# An antibody Fv against the helical face of a YcfA-like protein

The antibody covers a surface of the YcfA-like protein built mainly from two helical stretches. One presents lysines among small and aliphatic side chains, then runs through a loop into a strand. The other sets glutamates beside a nonpolar patch of alanine and leucine.

Target sequence: MSSKLPVVSGLEVIKALAKAGFYRVSQRGSHVKMRHPGGRIAIIPLHDELAPGTLRSILKQAGLSVEELTALLGQTPRKKQ

Starting antibody: VH: QVQLQESGPGLVKPSETLSLTCTVSGFSVSSYNLHWVRQAPGKGLEWLGVIYTSGLKFYNTPFTSRLTISVDTSKNQFSLKLSSVTAADTAVYYCARDKKDVFDHWGQGTLVTVSS VL: EIVLTQSPDFQSVTPKEKVTITCRASQSVDEDLHWYQQKPDQSPKLLIKHASTLQSGIPSRFSGSGSGTDFTLTINSLEAEDAATYYCQQNFTSPFTFGQGTKLEIK

Computed backbone of the complex, before any changes:
């Protein structure tokens, strides 16, 4: 049974991780490095739409389930672009 | 109509556990992120923690070891437990609903006094 | 942790005057800064969401502005019913935090 994987941008994931206590450490090109005080590190590409495999990798790095990310995303206002 | 109502003992002895329940109506506790906020007499608002629809929880730093937030979907309630209380935990406790990252509905608040 | 510092702590003002309350965040919170009003013995009430969006049912004399670290709540032509304590709140990153509050009294 596969979870519903949301279609999201790198910036939306960065905001969701910020709500989970991650903070930006650095950016190399189009990749943002985020760290959690508990020691986890996640690398987020600034794509307008993250590939499913990329999003799954970020979730693994962050220690979040798809359900947890979805809850964080669903409560985050989208920017008007 | 969306309503939230806090309930629980108004007096708790030092070193014991403060336990409160928020009963909601007009929405399901499983559909919104839910927060606890408190206010010591004459003081400002202090965010205590959140439980997300997924079950993910975040607690304010001073409370990470003492605070538990939980949900009972069958009763449409969520609850707060704060262990090892002192007089500094005397406050009005509010539950609040989080809709799109704002607290759009709050309970009436309930005063809990920590005293011998 | 992001500290929100409000100014002033207290202000006594005459009806019909313009009131400005500021909130400064120790780090950027983008536009994830919200304002709440609390009257004596009442629960807080949402006024302004996402820095500048007026909540439904709130009088248009209230407005908010700012982004990043510096935010302002403005009350144009203060009414007697606006006597209350005002709080800014950020939910950009956990732990979420409130400012210390600004108490307004009406002369």
């Amino acid at each position: 049974m596969s979870s519903k994987l949301p279609v999201v941008s790198g910036l939306e994931v960065i905001k969701a991780l910020a709500k989970a206590g991650f903070y930006r450490v650095s950016q190399r090109g189009s990749h943002v490095k985020m760290r959690h005080p508990g020691g986890r590190i996640a690398i987020i590409p600034l794509h307008d739409e993250l590939a499913p495999g990329t999003l799954r990798s970020i979730l693994k790095q962050a220690g979040l389930s798809v359900e947890e990310l979805t809850a964080l995303l669903g409560q985050t206002p989208r920017k008007k672009q | 109509q969306v309503q939230l109502q806090e309930s629980g003992p108004g007096l708790v002895k030092p070193s014991e556990t403060l336990s409160l329940t928020c009963t909601v109506s007009g929405f399901s506790v499983s559909s919104y992120n839910l927060h606890w906020v408190r206010q010591a007499p004459g003081k400002g608002l202090e965010w205590l923690g959140v439980i997300y629809t997924s079950g993910l929880k975040f607690y304010n730093t001073p409370f990470t070891s003492r605070l538990t937030i939980s949900v009972d979907t069958s009763k449409n309630q969520f609850s707060l437990k704060l262990s090892s209380v002192t007089a500094a935990d005397t406050a009005v406790y509010y539950c609040a609903r989080d809709k799109k990252d704002v607290f759009d509905h709050w309970g009436q608040g309930t005063l809990v006094t920590v005293s011998s | 942790e992001i500290v929100l510092t409000q100014s002033p702590d207290f202000q006594s003002v005459t009806p019909k005057e313009k009131v400005t309350i500021t909130c400064r965040a120790s780090q950027s919170v983008d536009e994830d800064l919200h304002w709440y009003q609390q009257k004596p013995d009442q629960s807080p009430k949402l006024l302004i969401k996402h820095a500048s969006t007026l909540q439904s049912g709130i009088p248009s004399r209230f407005s908010g502005s700012g982004s990043g670290t510096d935010f302002t709540l403005t009350i144009n032509s203060l009414e007697a019913e606006d006597a209350a304590t005002y709080y800014c709140q950020q939910n950009f990153t956990s732990p979420f935090t409130f400012g210390q509050g600004t108490k307004l009294e009406i002369k």

Antibody residues are marked HC (heavy chain) or LC (light chain) and numbered sequentially along each chain; unmarked residues belong to the target. All structures and binding effects here come from computation rather than experiment. Each mutant is compared with its parent, the best design so far.

## 1. HC Phe58 to Arg

The short version for HC Phe58 to Arg: far worse predicted binding. In the parent, this CDR-H2 ring rests against Ala20. The mutant has no reliable modelled placement, but a charged guanidinium is plausibly a poor partner for an alanine methyl group. The parent stays.

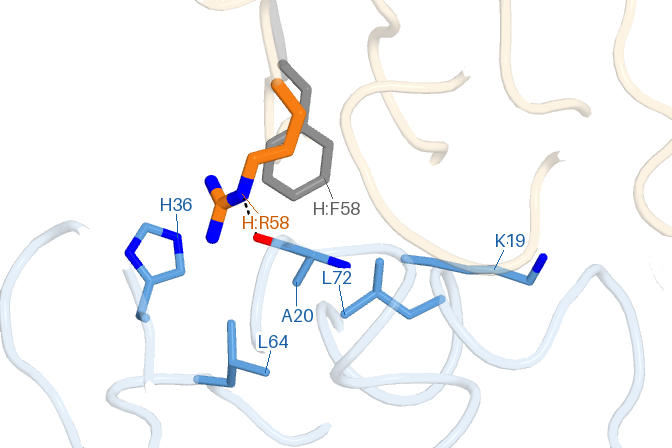
HC Phe58 to Arg, with the old side chain gray, the new one orange, and target residues including Ala20 and Leu72 blue. Throughout, dashed lines are the polar contacts of just the one model drawn; the discussion ignores those that don't recur across predictions.

## 2. HC Phe58 to Glu, LC Asp30 to Met, LC Thr93 to Met

When it comes to these three mutations, predicted binding gets much worse. In the parent, HC Phe58 meets Ala20, LC Thr93 hydrogen-bonds to the Ala18 backbone, and LC Asp30 has no lasting contact. The new contacts are uncertain. Charge at HC 58 is again a suspect, though not isolated here, and the set is dropped.

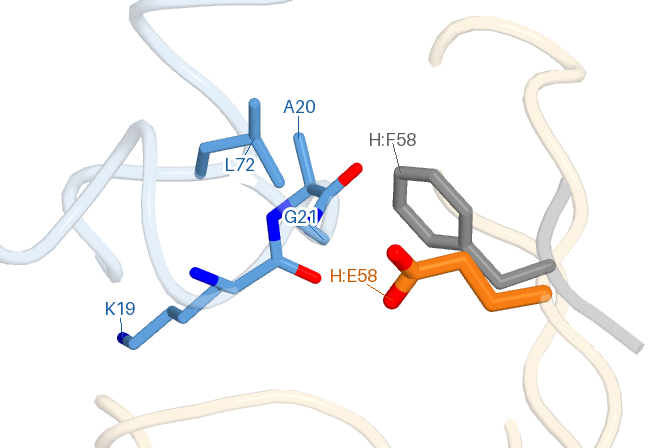
HC Phe58 to Glu, with Lys19, Ala20, Gly21 and Leu72.

## 3. HC Asn33 to Asp, HC Ser54 to Phe

This double mutant is predicted to be a far weaker binder than the parent. HC Asn33 originally lies against Gln75, and HC Ser54 against Glu67 and Glu68. No dependable pose emerges, so either the added charge or a bulky ring beside the glutamates could be responsible. Neither is kept.

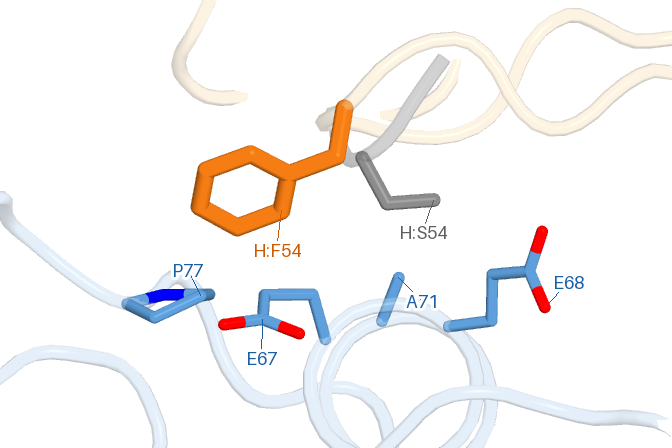
HC Ser54 to Phe, with Glu67, Glu68 and Ala71.

## 4. HC Tyr52 to Lys

In brief, HC Tyr52 to Lys means far worse expected binding. The tyrosine covers Ala71 and Leu72, while the mutant cannot be placed with confidence. A flexible, charged chain probably cannot replace a broad ring on this nonpolar patch. Tyrosine remains.

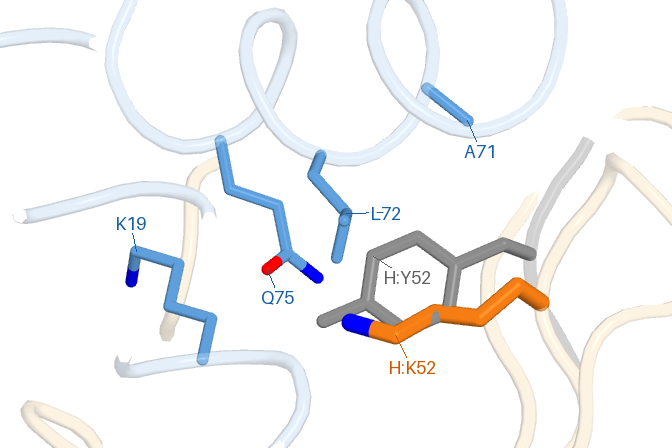
HC Tyr52 to Lys, with Ala71, Leu72 and Gln75.

## 5. LC His50 to Trp

With LC His50 to Trp, predicted binding gets better. The CDR-L2 histidine touches Pro77, yet the tryptophan holds no persistent target contact. Elsewhere, LC Asp32 gains a salt bridge to Lys19, so the benefit may be indirect. This mutant becomes the parent.

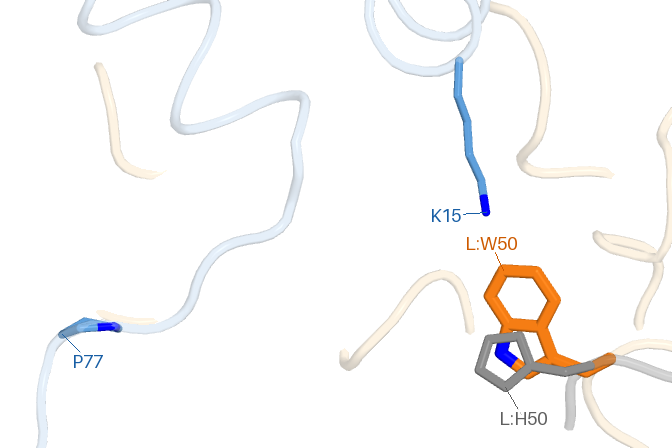
LC His50 to Trp, with Lys15 and Pro77.

## 6. HC Leu56 to Ile, LC Asp32 to Glu

The mutant carrying this pair is a much weaker binder in the model. HC Leu56 reaches Glu68 and Leu72, whereas isoleucine, branching nearer the backbone, meets only Glu68. LC Glu32 preserves the Lys19 salt bridge, but LC Phe92 and LC Ser94 lose their backbone hydrogen bonds to Lys19. Even conservative changes can apparently upset the fit, and both are discarded.

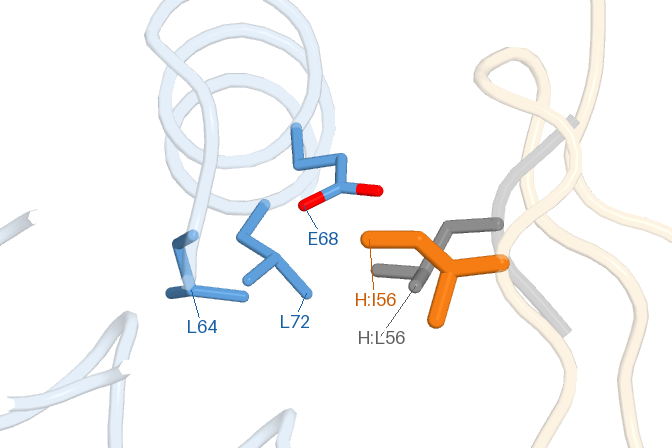
HC Leu56 to Ile, with Leu64, Glu68 and Leu72.

## 7. HC Tyr52 to Trp, HC Leu56 to Asp, HC Phe58 to Tyr

The verdict on this CDR-H2 trio: far worse computed binding. All three parent side chains converge on Leu72, and the mutant finds no convincing pose. Aspartate may be repelled by Glu68, or the larger rings may crowd the patch. The parent is retained.

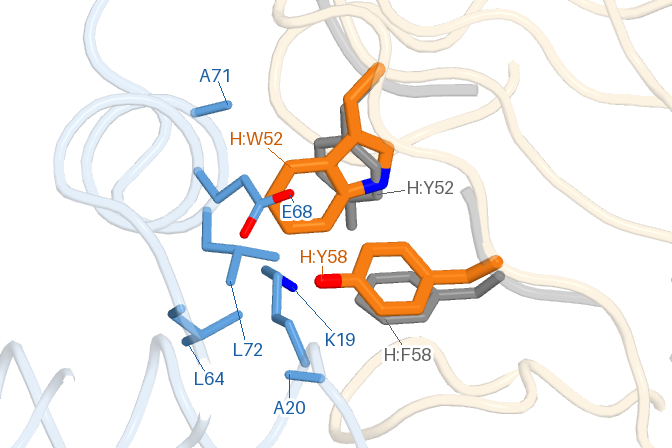
HC Phe58 to Tyr and HC Tyr52 to Trp, overlaid on the parent's pose, with Ala20, Ala71 and Leu72.

## 8. HC Tyr52 to Lys, alongside LC Trp50

As for HC Tyr52 to Lys in the current parent, predicted binding again gets much worse. The ring's packing against Ala71 and Leu72 gives way to an uncertain arrangement. LC Trp50 evidently does not compensate, and the tyrosine stays.

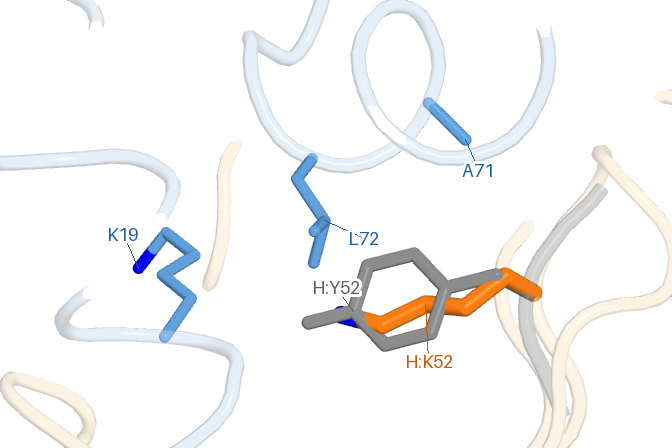
HC Tyr52 to Lys, overlaid on the parent's pose, with Lys19, Ala71 and Leu72.

## 9. HC Lys99 to Ile, HC Val102 to Ala, LC Thr93 to Pro

This triple mutant is about level with the parent in predicted binding. Neither CDR-H3 position engages the target steadily, before or after. LC Pro93 still touches Ala18 but, lacking a hydroxyl, gives up threonine's hydrogen bond, and it no longer reaches Gly21.

The pose also shifts. HC Asn33 now hydrogen-bonds to the Ala71 backbone, and LC Asp30 and LC Asp32 settle against Lys15. Meanwhile, HC Phe58 leaves Leu72, and Lys19 loses its salt bridge to LC Asp32 and its hydrogen bond to LC Asn91. Gains and losses seem to cancel, and the parent stands.

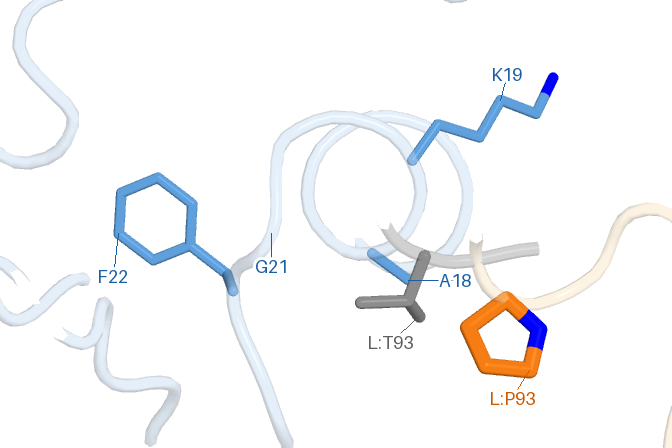
LC Thr93 to Pro, with Ala18, Lys19 and Gly21.

## 10. HC Ser54 to Asn

The short version for HC Ser54 to Asn: worse predicted binding. Serine only grazes Glu67, Glu68 and Ala71, while asparagine sits against Ala71. However, the backbone hydrogen bonds from LC Phe92 and LC Ser94 to Lys19 disappear. A closer local contact may thus disturb the other chain's fit. Serine is kept.

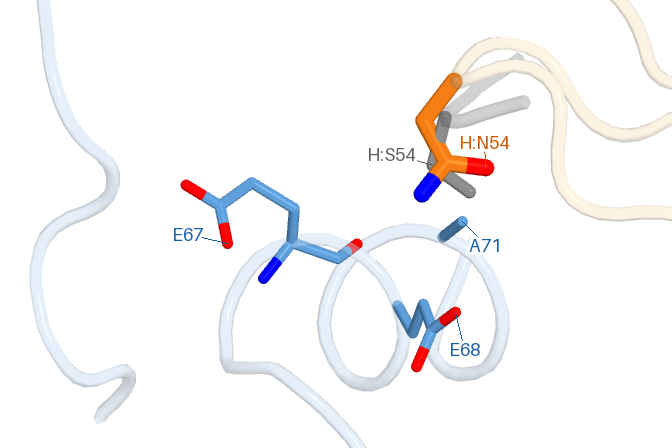
HC Ser54 to Asn, with Glu67, Glu68 and Ala71.

## 11. HC Ser54 to Asp, HC Phe58 to Val, LC Ser94 to Thr

With these mutations together, modelled binding gets far worse. They put an acid near Glu67 and Glu68, remove the ring covering Ala20 and Leu72, and add a branch to a residue whose backbone bonds to Lys19. Without a trustworthy pose, repulsion and lost packing are only candidate explanations. None is carried forward.

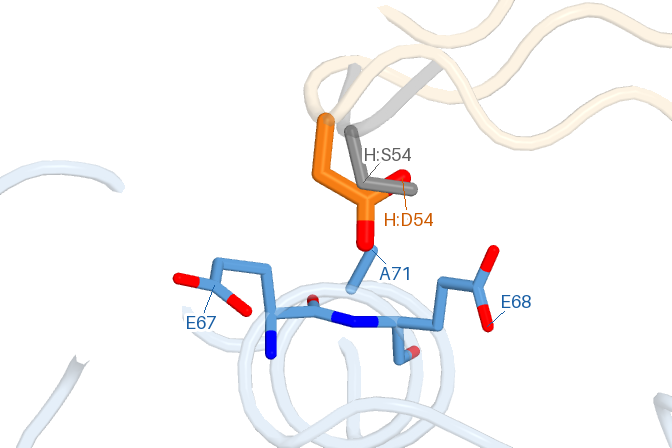
HC Ser54 to Asp, overlaid on the parent's pose, with Glu67, Glu68 and Ala71.

## 12. LC Asp30 to Tyr, LC Thr93 to Leu

This double mutant is predicted to be a stronger binder than the parent. Where aspartate has no stable partner, LC Tyr30 in CDR-L1 lies against Leu11 and Lys15 and hydrogen-bonds to Arg24. LC Leu93 in CDR-L3 forfeits threonine's hydrogen bond, but keeps the packing against Ala18 and Gly21 and extends to Tyr23.

LC Phe92 also gains contact with Lys15, while LC Ser94 loses its backbone bond to Lys19. Broader coverage of helix and strand probably outweighs the lost bonds, though neither mutation can be credited alone. Both enter the parent.

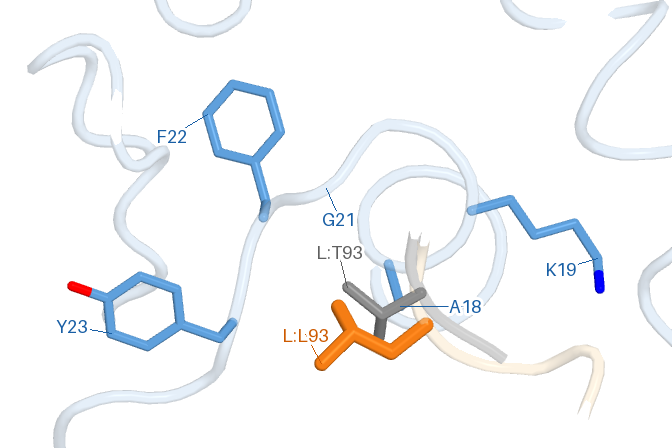
LC Thr93 to Leu, with Ala18, Gly21 and Tyr23.

## 13. HC Tyr52 to Leu, LC Ser94 to Asn

In short, this pair gives far worse predicted binding. Leucine still meets Ala71 and Leu72. Asparagine retains the backbone bond to Ala18, and both touches Lys19 and hydrogen-bonds to its backbone. HC Asn33 gains a bond to the Ala71 backbone, and LC Asp32 a salt bridge to Lys15, while HC Leu56 leaves Leu72 and LC Leu93 leaves Gly21. These contacts do not readily explain so large a decline. The parent is unchanged.

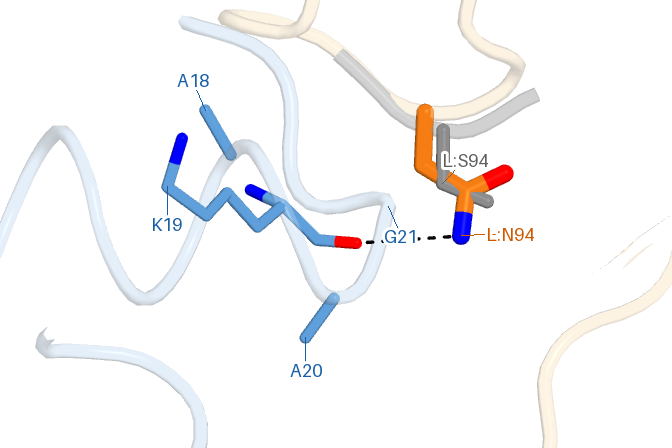
LC Ser94 to Asn, with Ala18, Lys19 and Ala20.

## 14. HC Leu34 to Trp, LC Trp50 to His, LC Asn91 to Ser

When it comes to this combination, computed binding improves. HC 34 makes no sustained target contact as either residue. LC Trp50 merely brushes Gln75, and the restored histidine has no regular partner. At LC 91, a backbone hydrogen bond to Lys19 fades to a glancing touch.

LC Asp32 moves its salt bridge from Lys19 to Lys15, and LC Ser94 closes against Lys19. The loops may be adjusting indirectly, but no single cause is isolated. All three mutations are carried forward.

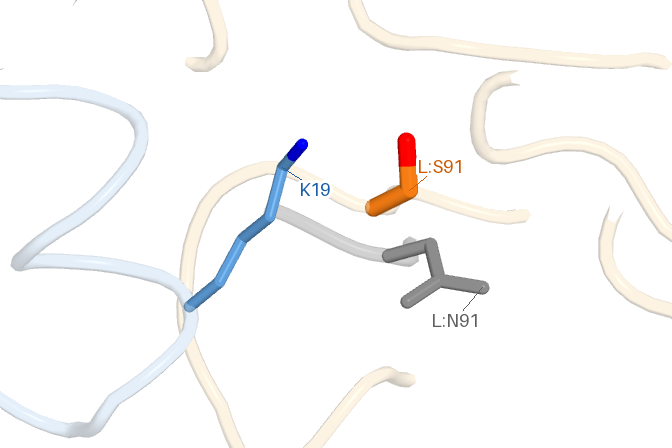
LC Asn91 to Ser, with Lys19.

## 15. HC Ser54 to Arg

The HC Ser54 to Arg mutant is little different from the parent in expected binding. Serine contacts Glu67 and Glu68, while arginine meets only Glu67 and forms no salt bridge. Opposite charges nearby do not guarantee a gain, and the parent stays.

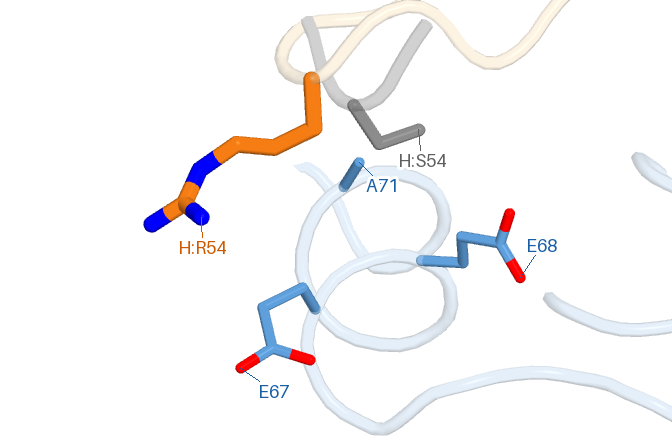
HC Ser54 to Arg, with Glu67, Glu68 and Ala71.

## The best design and what the target favors

Mutant 14 is the best of the series, with a confidently modelled interface and far better predicted binding than the start. It carries HC Leu34 to Trp, LC Asp30 to Tyr, LC Asn91 to Ser and LC Thr93 to Leu.

Final antibody: VH: QVQLQESGPGLVKPSETLSLTCTVSGFSVSSYNWHWVRQAPGKGLEWLGVIYTSGLKFYNTPFTSRLTISVDTSKNQFSLKLSSVTAADTAVYYCARDKKDVFDHWGQGTLVTVSS VL: EIVLTQSPDFQSVTPKEKVTITCRASQSVYEDLHWYQQKPDQSPKLLIKHASTLQSGIPSRFSGSGSGTDFTLTINSLEAEDAATYYCQQSFLSPFTFGQGTKLEIK

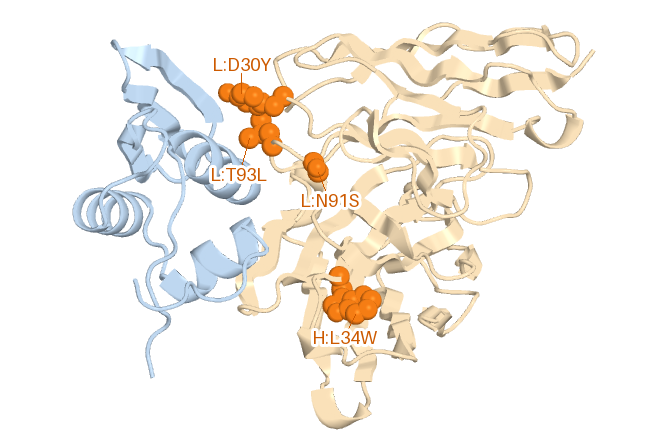
The final complex, with the target pale blue, the antibody pale orange, and side chains that differ from the start as orange spheres.

The predictions favor an aromatic and aliphatic cover over Ala20, Ala71 and Leu72, supplied by HC Tyr52, HC Leu56 and HC Phe58. Every mutant altering this group fares far worse, although only lysine at HC 52 and arginine at HC 58 are tested alone. Beside the glutamates, serine suffices at HC 54 and arginine is tolerated.

On the lysine-bearing helix and adjoining strand, they favor an aromatic hydrogen-bonding side chain, LC Tyr30, together with aliphatic LC Leu93. The acids LC Asp32 and HC Asp101 pair with Lys15 and Lys19, respectively. LC Phe92 and LC Phe96 lay rings against the helix, while the backbones of LC Phe92 and LC Ser94 hydrogen-bond to it.

The predictions argue against charge in the HC nonpolar cluster, against asparagine at HC 54, and against assuming that a conservative mutation is harmless or an added contact helpful.